# A nanobody against a single-stranded DNA-binding protein

The target is a single-stranded DNA-binding protein from Oscillospiraceae, of a family that coats and protects unpaired DNA. Its site consists of a helix with charged and uncharged side chains, and the loops beside it.

Target sequence, which may be one domain of the protein: MNSVNIMGRIATDLTLRPVRSSAGVVLNFRVAVDRYAGGGKVTDFIRCTAWGKTAERICTYLTKGNMIAISGSLTTGEYIDRNNIRRFTTDVFVKDFYFTGDKFRRSNEQNSPVYDDLSDFEEV

Starting nanobody: QVQLVESGGGLVRTGGSLRLSCAASGSNLARALWKWYRQAPGLQREWIATIYVRGQVLYASSVEGRFTGSRENEETVYLYLNNLEPEDTAVYYCEVEDLMLDESYWGQGTQVTVSS

Folding the sequences together gives this model.
């Protein structure tokens, strides 16, 4: 079983690249995910790859700075850098993504606004 | 219901230019994907360009540098065909795709003929 779930903010510009001989596309981007370690916040910049319709949907409905939730799997790769050194990569292959919103509560007592306002707006 | 009308095709000499347009009516297409295809007689339909809502345009390698796609507004896109060659002769089709509903709409096509 290979299953990964992350939620964070898109940290890079979203630029689609064509896949040869077809309308197919690929999107490589990073998601900033915060965690707490030691005495403070650490941000992990997680590499993500989406293909085809999923890539097109991400690029169409989201942009750098938006929150995104991703369900996918880990993939590995390698390349030879400009110094002729083999480097290993790990990417999240995006199977599904979800719009997120500000989940603040709508009550006017002490509570925050509803999280989904931007998501509703984007869905239209 | 979405209806598409392509226009701007015609006969042009090698090296000439044309502007194709695709107009949609009955819109809910603010976030739609617009694609251009072409099909020459006896060949499979070939993807040419995709126009994304945020302005990025991707091109097939066969037309990159010669063709330019643009979005005029939510209901109209253009394809500028420059430096046309006889091999560009085909029926050109516009597709509009709603990515949320996974629905596609196609126009009737417009003929482009490039003479030697």
């Amino acid at each position: 079983m290979n299953s990964v779930n992350i939620m964070g903010r898109i940290a890079t510009d979203l630029t689609l690249r064509p896949v040869r001989s077809s309308a197919g596309v690929v999107l490589n981007f990073r998601v900033a995910v915060d965690r707490y370690a030691g005495g403070g916040k650490v941000t992990d910049f997680i590499r993500c790859t989406a293909w085809g319709k999923t890539a097109e949907r991400i690029c169409t409905y989201l942009t750098k700075g938006n929150m995104i939730a991703i369900s996918g799997s880990l993939t590995t790769g390698e390349y030879i850098d400009r110094n002729n050194i083999r480097r290993f990569t790990t990417d999240v292959f995006v199977k599904d993504f979800y719009f997120t919103g500000d989940k603040f509560r709508r009550s006017n007592e002490q509570n925050s606004p509803v999280y989904d306002d931007l998501s509703d707006f984007e869905e239209v | 219901q979405v209806q598409l009308v392509e226009s701007g095709g015609g006969l042009v000499r090698t090296g000439g230019s044309l502007r194709l347009s695709c107009a949609a009516s009955g819109s809910n297409l603010a976030r739609a994907l617009w694609k251009w295809y072409r099909q020459a007689p006896g060949l499979q339909r070939e993807w040419i360009a995709t126009i994304y809502v945020r302005g990025q345009v991707l091109y097939a390698s066969s037309v990159e540098g010669r063709f330019t796609g643009s979005r005029e507004n939510e209901e109209t896109v253009y394809l500028y065909l420059n430096n046309l060659e006889p091999e560009d002769t085909a029926v050109y089709y516009c597709e509009v795709e709603d990515l949320m509903l996974d629905e596609s709409y196609w126009g009737q096509g417009t003929q482009v003929t490039v003479s030697s």

Both chains are numbered sequentially, without an antibody numbering scheme. Every structure and binding outcome here comes from prediction, and none has been measured. Each round makes substitutions in the parent, the best design up to that point.

## CDR3 against the helix

The first round combines L58V and L99N. The binder's L58, in CDR2, rests on target L16. Its L99, in CDR3, lies across K53, E56, R57, T60 and Y61 of the helix and makes a backbone hydrogen bond to R57. Predicted binding is much weaker. V58 keeps L16 and adds P18, but N99 only leans on R57. The lost helix coverage is the likelier cause, although the substitutions are not tested separately.

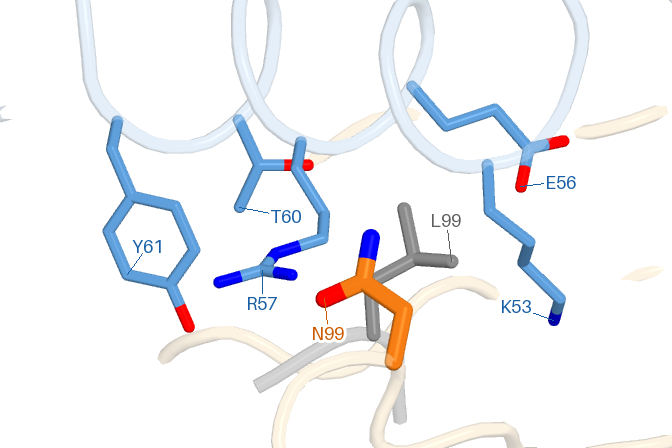
L99N beside target K53, E56, R57, T60 and Y61, with the old side chain gray, the new one orange and target residues blue. Throughout, dashed lines are the polar contacts of just the one model drawn; the description keeps to bonds found in a majority of the models.

Round 2 pairs L99R, at that same helix contact, with M100Y, replacing a methionine that touches target Y61. The variant is predicted to bind far more weakly and has no reliable placement on the target. Arginine would bring positive charge close to K53 and R57, and tyrosine adds rigid bulk. Either could be responsible.

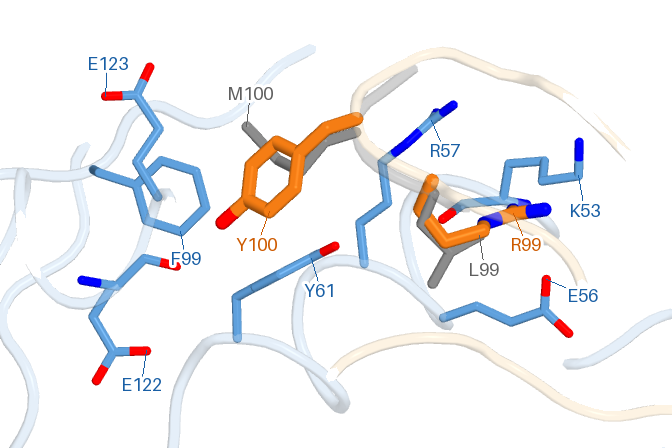
L99R and M100Y overlaid on the parent's pose, near target K53, E56, R57 and Y61.

## CDR1 and CDR2 along the helix

K35G removes a CDR1 lysine that only grazes target A23 and E56. The modelled interaction gets weaker. G35 makes no lasting contact, and the binder's framework residue W47 loses touch with target S22. The lysine may offset the charge of E56 from a distance, or glycine may loosen the binder's local structure.

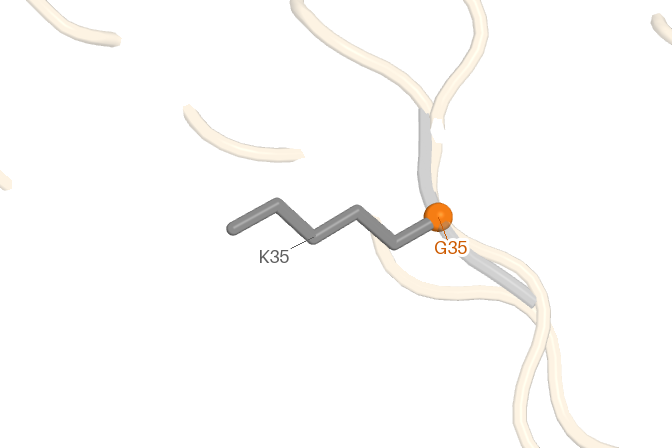
K35G, with the parent overlaid on the new pose and no target residue near enough to draw.

In round 4, T50W changes a CDR2 threonine that has no consistent contact with the target. Predicted binding falls sharply, and the complex has no dependable pose. A residue can be free of contacts and still have little room: the indole ring probably crowds the space near target A23, V25 and E56.

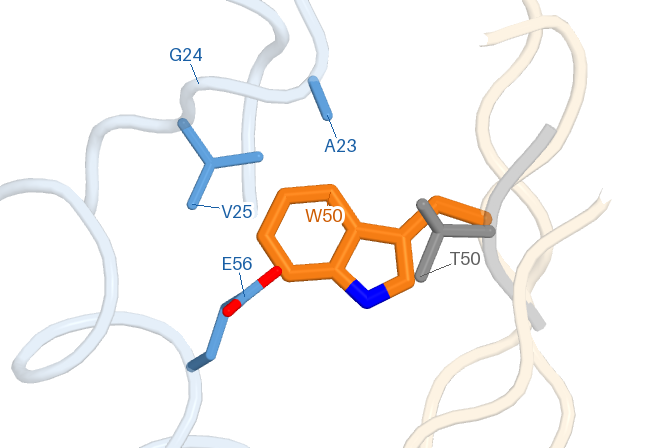
T50W overlaid on the parent's pose, near target A23, G24, V25 and E56.

R31F replaces a CDR1 arginine that lies against target T60 and Y61 and hydrogen-bonds to the T60 backbone. Predicted binding is about the same. F31 covers both residues without the hydrogen bond, suggesting that nonpolar contact serves equally well here. The parent keeps its arginine.

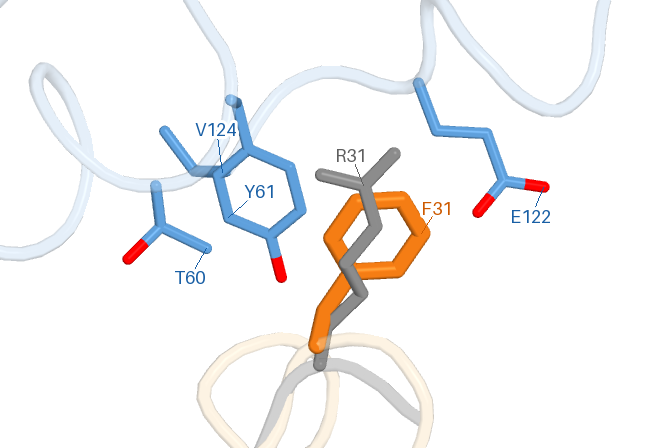
R31F beside target T60, Y61, E122 and V124.

Round 6, Y52F, removes the hydroxyl from a CDR2 tyrosine that presses on target L16 and E56 and hydrogen-bonds to E56. This design is predicted to bind much more weakly, and its position on the target becomes uncertain. Since the ring is retained, the result points to the hydroxyl. A carboxylate covered by a binder generally needs a polar partner to replace the water it loses.

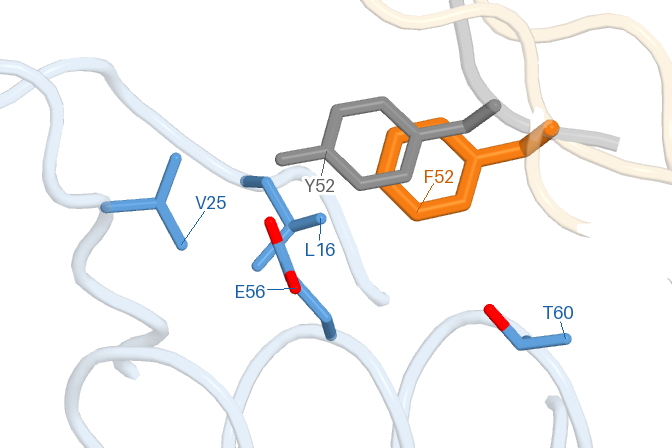
Y52F near target L16, V25, E56 and T60.

L33M alters a CDR1 leucine that also sits against target E56. The modelled interaction weakens. M33 still touches E56, and the binder's M100 even gains a backbone hydrogen bond to Y61, so the contacts do not explain the loss. A longer nonpolar chain may fit poorly beside the carboxylate.

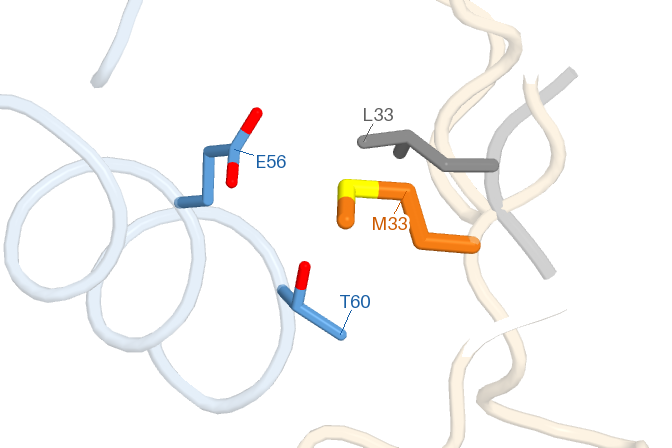
L33M beside target E56 and T60.

## CDR2 between the helix and the L16 loop

Round 8 combines R54H and L58Y. The binder's R54 touches target C59 and hydrogen-bonds to its backbone and to T63, while L58 rests on L16. Predicted binding is far weaker, with no trustworthy pose. Histidine may be too short to reach the end of the helix, or tyrosine too large for the loop. The pair leaves this unresolved.

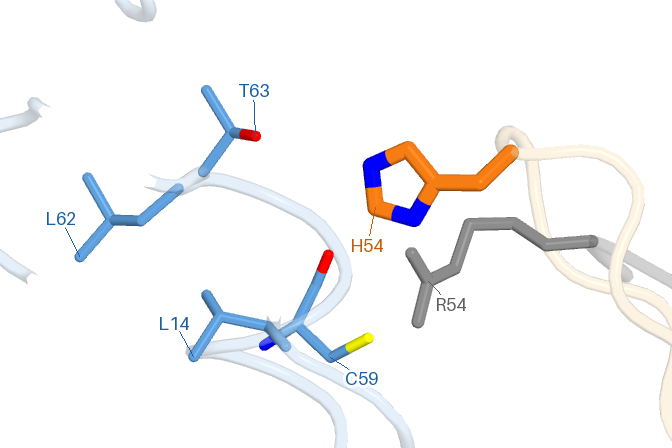
R54H near target L14, C59, L62 and T63.

L58I changes only the branching of the side chain on target L16. The modelled interaction is essentially unchanged. I58 keeps L16 and also reaches P18, so this nonpolar patch seems to accept either isomer. Leucine stays.

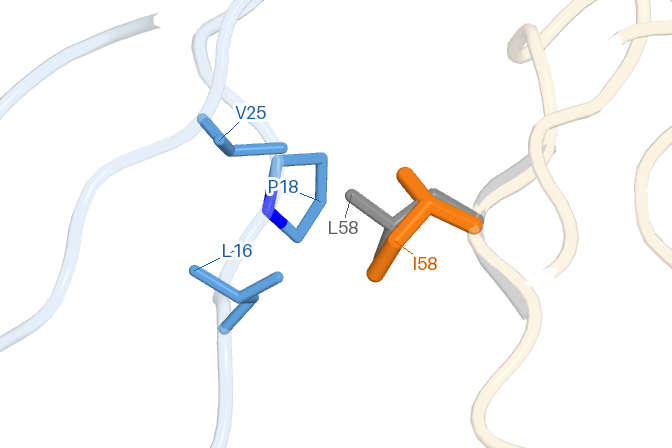
L58I near target L16, P18 and V25, with the parent overlaid on the new pose.

## The charged face of the helix

Round 10 makes K35R, at the lysine that skims target A23 and E56. The variant is predicted to bind more tightly. R35 forms a salt bridge with E56, probably helped by arginine's longer reach and broad guanidinium group. Its charge may also ease the repulsion between E56 and the binder's nearby E97. K35R is carried forward.

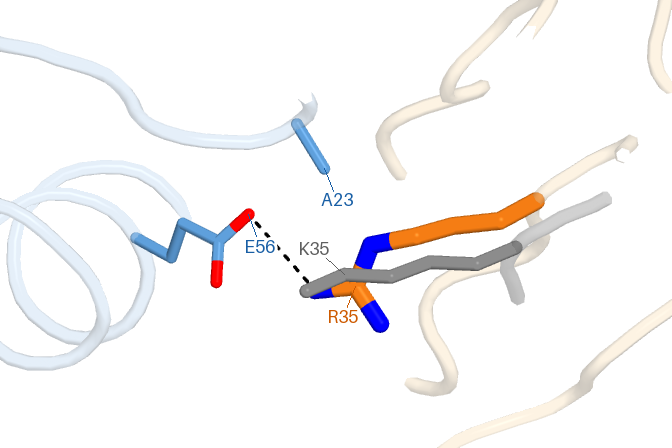
K35R beside target A23 and E56.

L99R now appears alone, replacing the leucine that spans target K53, E56, R57 and T60. Predicted binding is much weaker, and no convincing pose emerges. This substitution is therefore sufficient for a loss like that of round 2. Leucine can cover the hydrocarbon stems of K53 and R57, whereas arginine is likely repelled by their charged tips.

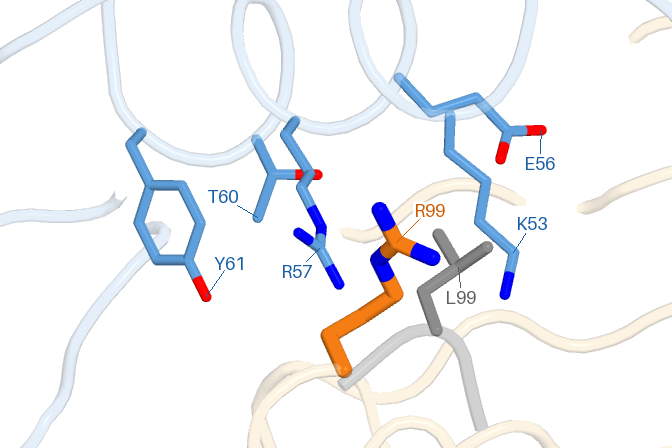
L99R near target K53, E56, R57, T60 and Y61.

## Around T60 and Y61

In round 12, R31Y replaces the binder arginine that hydrogen-bonds to the target's T60 backbone and touches Y61. Predicted binding holds level. Y31 lies on T60 and Y61 just as phenylalanine did, and its hydroxyl brings no evident benefit.

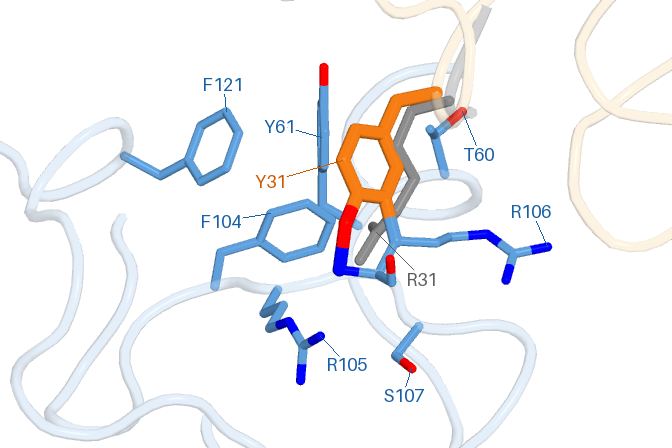
R31Y near target T60, Y61 and F104, with the parent overlaid on the new pose.

R54K changes an arginine that, in this parent, hydrogen-bonds to the backbone of target C59 and L62. The modelled interaction is neither stronger nor weaker. K54 makes the same bonds, presumably because either long, basic side chain can reach the carbonyls exposed at the end of the helix. Arginine is retained.

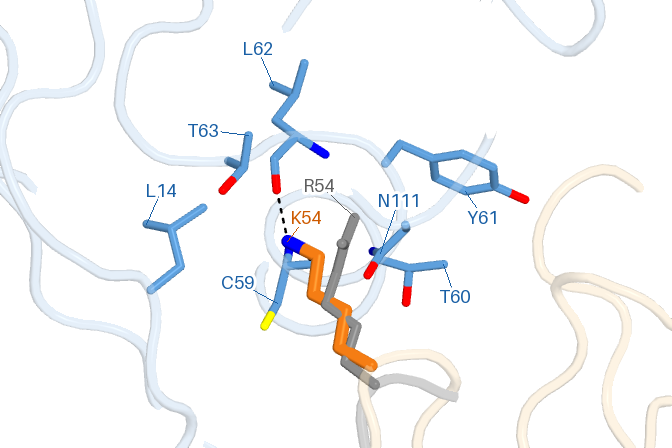
R54K near target C59, T60, L62 and T63.

R31L puts an aliphatic side chain in place of the arginine on target Y61 and the T60 backbone. Predicted binding again changes little. L31 rests on T60 and Y61, which suggests that this position needs neither a charge nor a ring. The parent still carries R31.

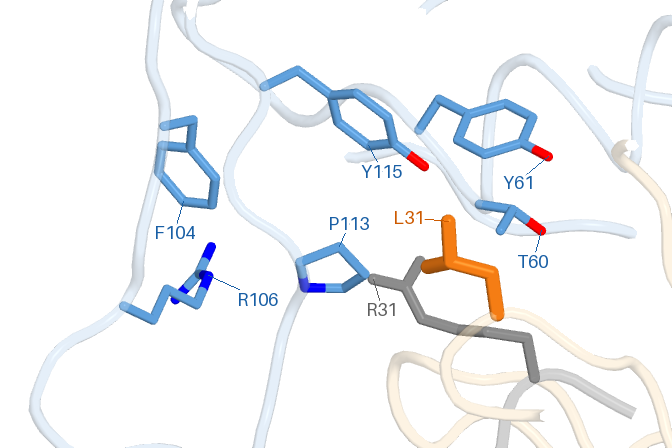
R31L near target T60, Y61, F104 and R106.

Round 15, L33A, shortens the binder leucine lying against target E56. Predicted binding is stronger. A33 only brushes E56, and the nanobody shifts. Its R54 trades a hydrogen bond to the C59 backbone for one to the T60 backbone, while R31 loses its bond to T60 and V53 lifts off that residue. Taken with L33M, this suggests that bulk at position 33 hinders the fit against the helix. The design with L33A becomes the parent.

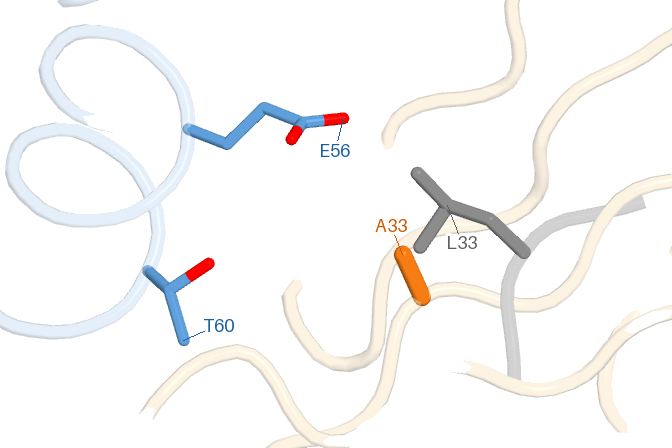
L33A beside target E56 and T60.

## CDR2 and CDR3 across the site

Round 16 joins L58V with L99S. The binder's L58 now touches target L16 and P18, while L99 covers K53, E56 and T60 and hydrogen-bonds through its backbone to R57. The pair is predicted to bind much more weakly. V58 preserves both loop contacts, but S99 keeps only the backbone bond. As in round 1, lost nonpolar contact at position 99 is the likely reason, though valine's share is unknown.

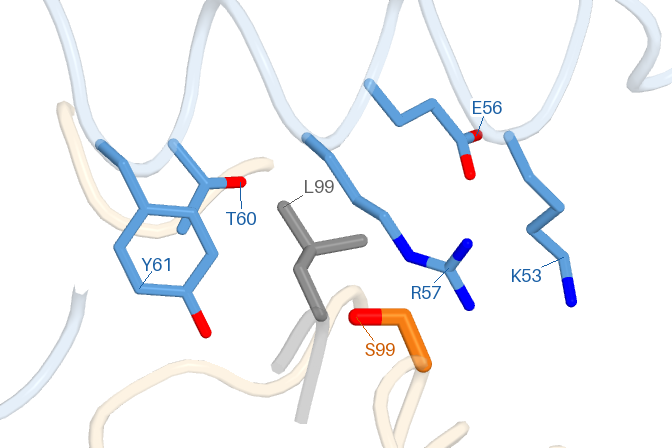
L99S near target K53, E56, R57, T60 and Y61.

R54F and E97D come together in round 17. The binder's R54 touches target T60 and R106 and hydrogen-bonds to the T60 backbone. Its E97 forms a salt bridge with K53 but lies near the like-charged E56. The modelled interaction gets stronger.

The pose shifts, and F54 settles against L16, C59, T60 and R105, with a backbone-to-backbone hydrogen bond to S107. The binder's R31 regains its bond to T60 and reaches F104. D97 keeps both the salt bridge and the unfavorable neighbor. The ring's broader packing is a plausible source of the gain, but neither substitution is isolated, and both are carried forward.

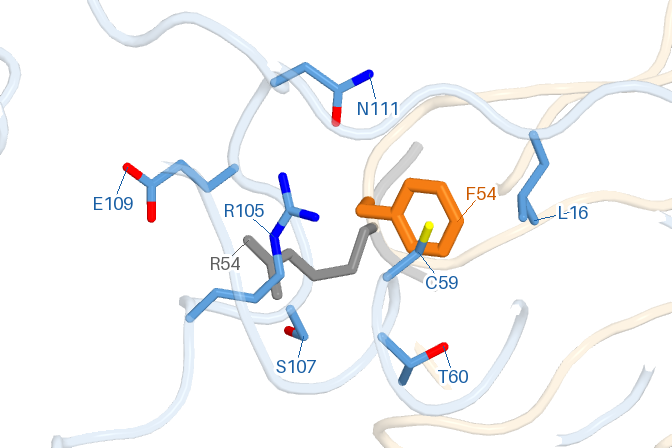
R54F among target L16, C59, T60, R105 and S107.

Round 18 combines L58Y, at the leucine on target L16 and P18, with D102I, which replaces a CDR3 aspartate salt-bridged to K53. Predicted binding drops steeply. I102 hardly reaches K53. Y58 keeps the loop contacts and hydrogen-bonds to the L16 backbone, but the pose moves, separating the binder's Q56 from L16 and its W47 from P18. The broken salt bridge, crowding by tyrosine, or both could account for the result.

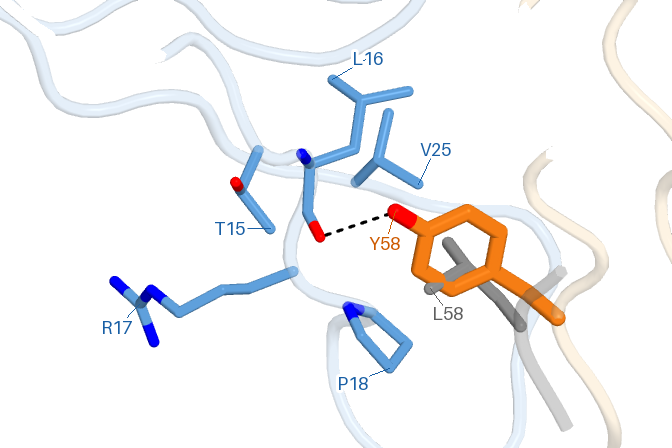
L58Y beside target T15, L16, R17, P18 and V25.

In round 19, R35K and F54K replace the arginine paired with target E56 and the ring lying among L16, C59, T60 and R105. This variant is predicted to bind more weakly. K35 maintains the salt bridge. K54 touches T60 and hydrogen-bonds to the backbone of C59 and L62, but lacks the ring's contacts with L16 and R105. The binder's R31 and V53 also lose contact with the target's C-terminal region. This fits a packing role for phenylalanine, although R35K may contribute too.

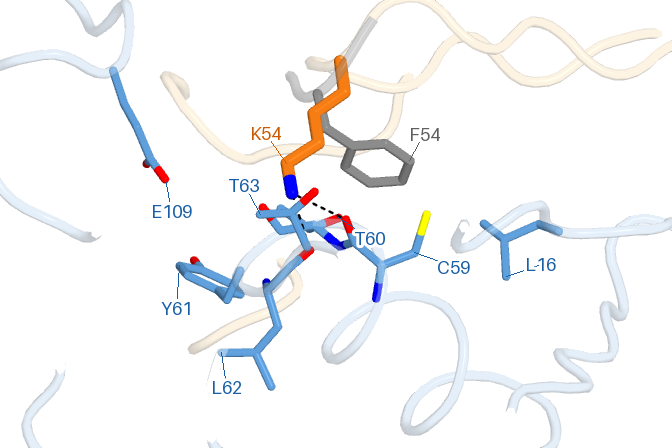
F54K near target L16, C59, T60 and L62.

## The assembled interface

The best design is that of round 17, carrying L33A, K35R, R54F and E97D. It is predicted to bind far more tightly than the starting nanobody, and its interface is modelled with confidence.

Final nanobody: QVQLVESGGGLVRTGGSLRLSCAASGSNLARAAWRWYRQAPGLQREWIATIYVFGQVLYASSVEGRFTGSRENEETVYLYLNNLEPEDTAVYYCEVDDLMLDESYWGQGTQVTVSS

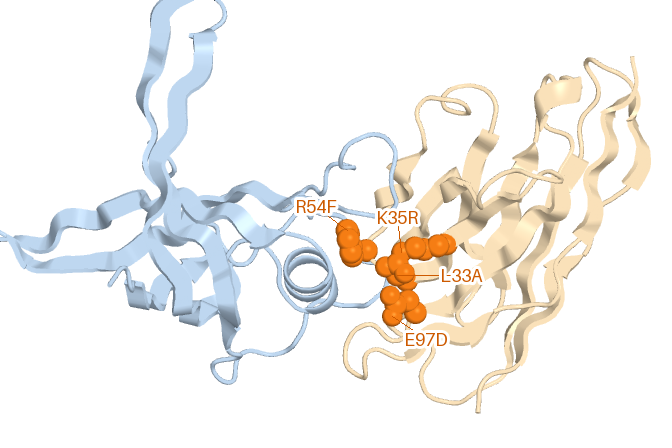
The final complex, with the target pale blue, the binder pale orange and side chains that differ from the start as orange spheres.

## What the target asks of a binder

The predictions favor polar partners for target E56 and room around it: a tyrosine hydroxyl at binder position 52, arginine at 35 and a small residue such as alanine at 33. They also favor leucine at 99, laid across the helix. Acidic residues at 97 and 102 pair with target K53, though neither is tested alone.

At 54, the favored design places a phenylalanine between the helix, L16 and the C-terminal region. That evidence comes from paired substitutions, and the region may be flexible, so its contacts deserve caution. Leucine or isoleucine at 58 suits the L16 and P18 patch. Position 31 is permissive, accepting arginine, leucine or an aromatic ring against T60 and Y61.

The predictions argue against removing the Y52 hydroxyl, and against glycine at 35, methionine at 33, tryptophan at 50 and arginine at 99. Small polar residues at 99 and tyrosine at 58 are also suspect, although they appear only alongside other substitutions.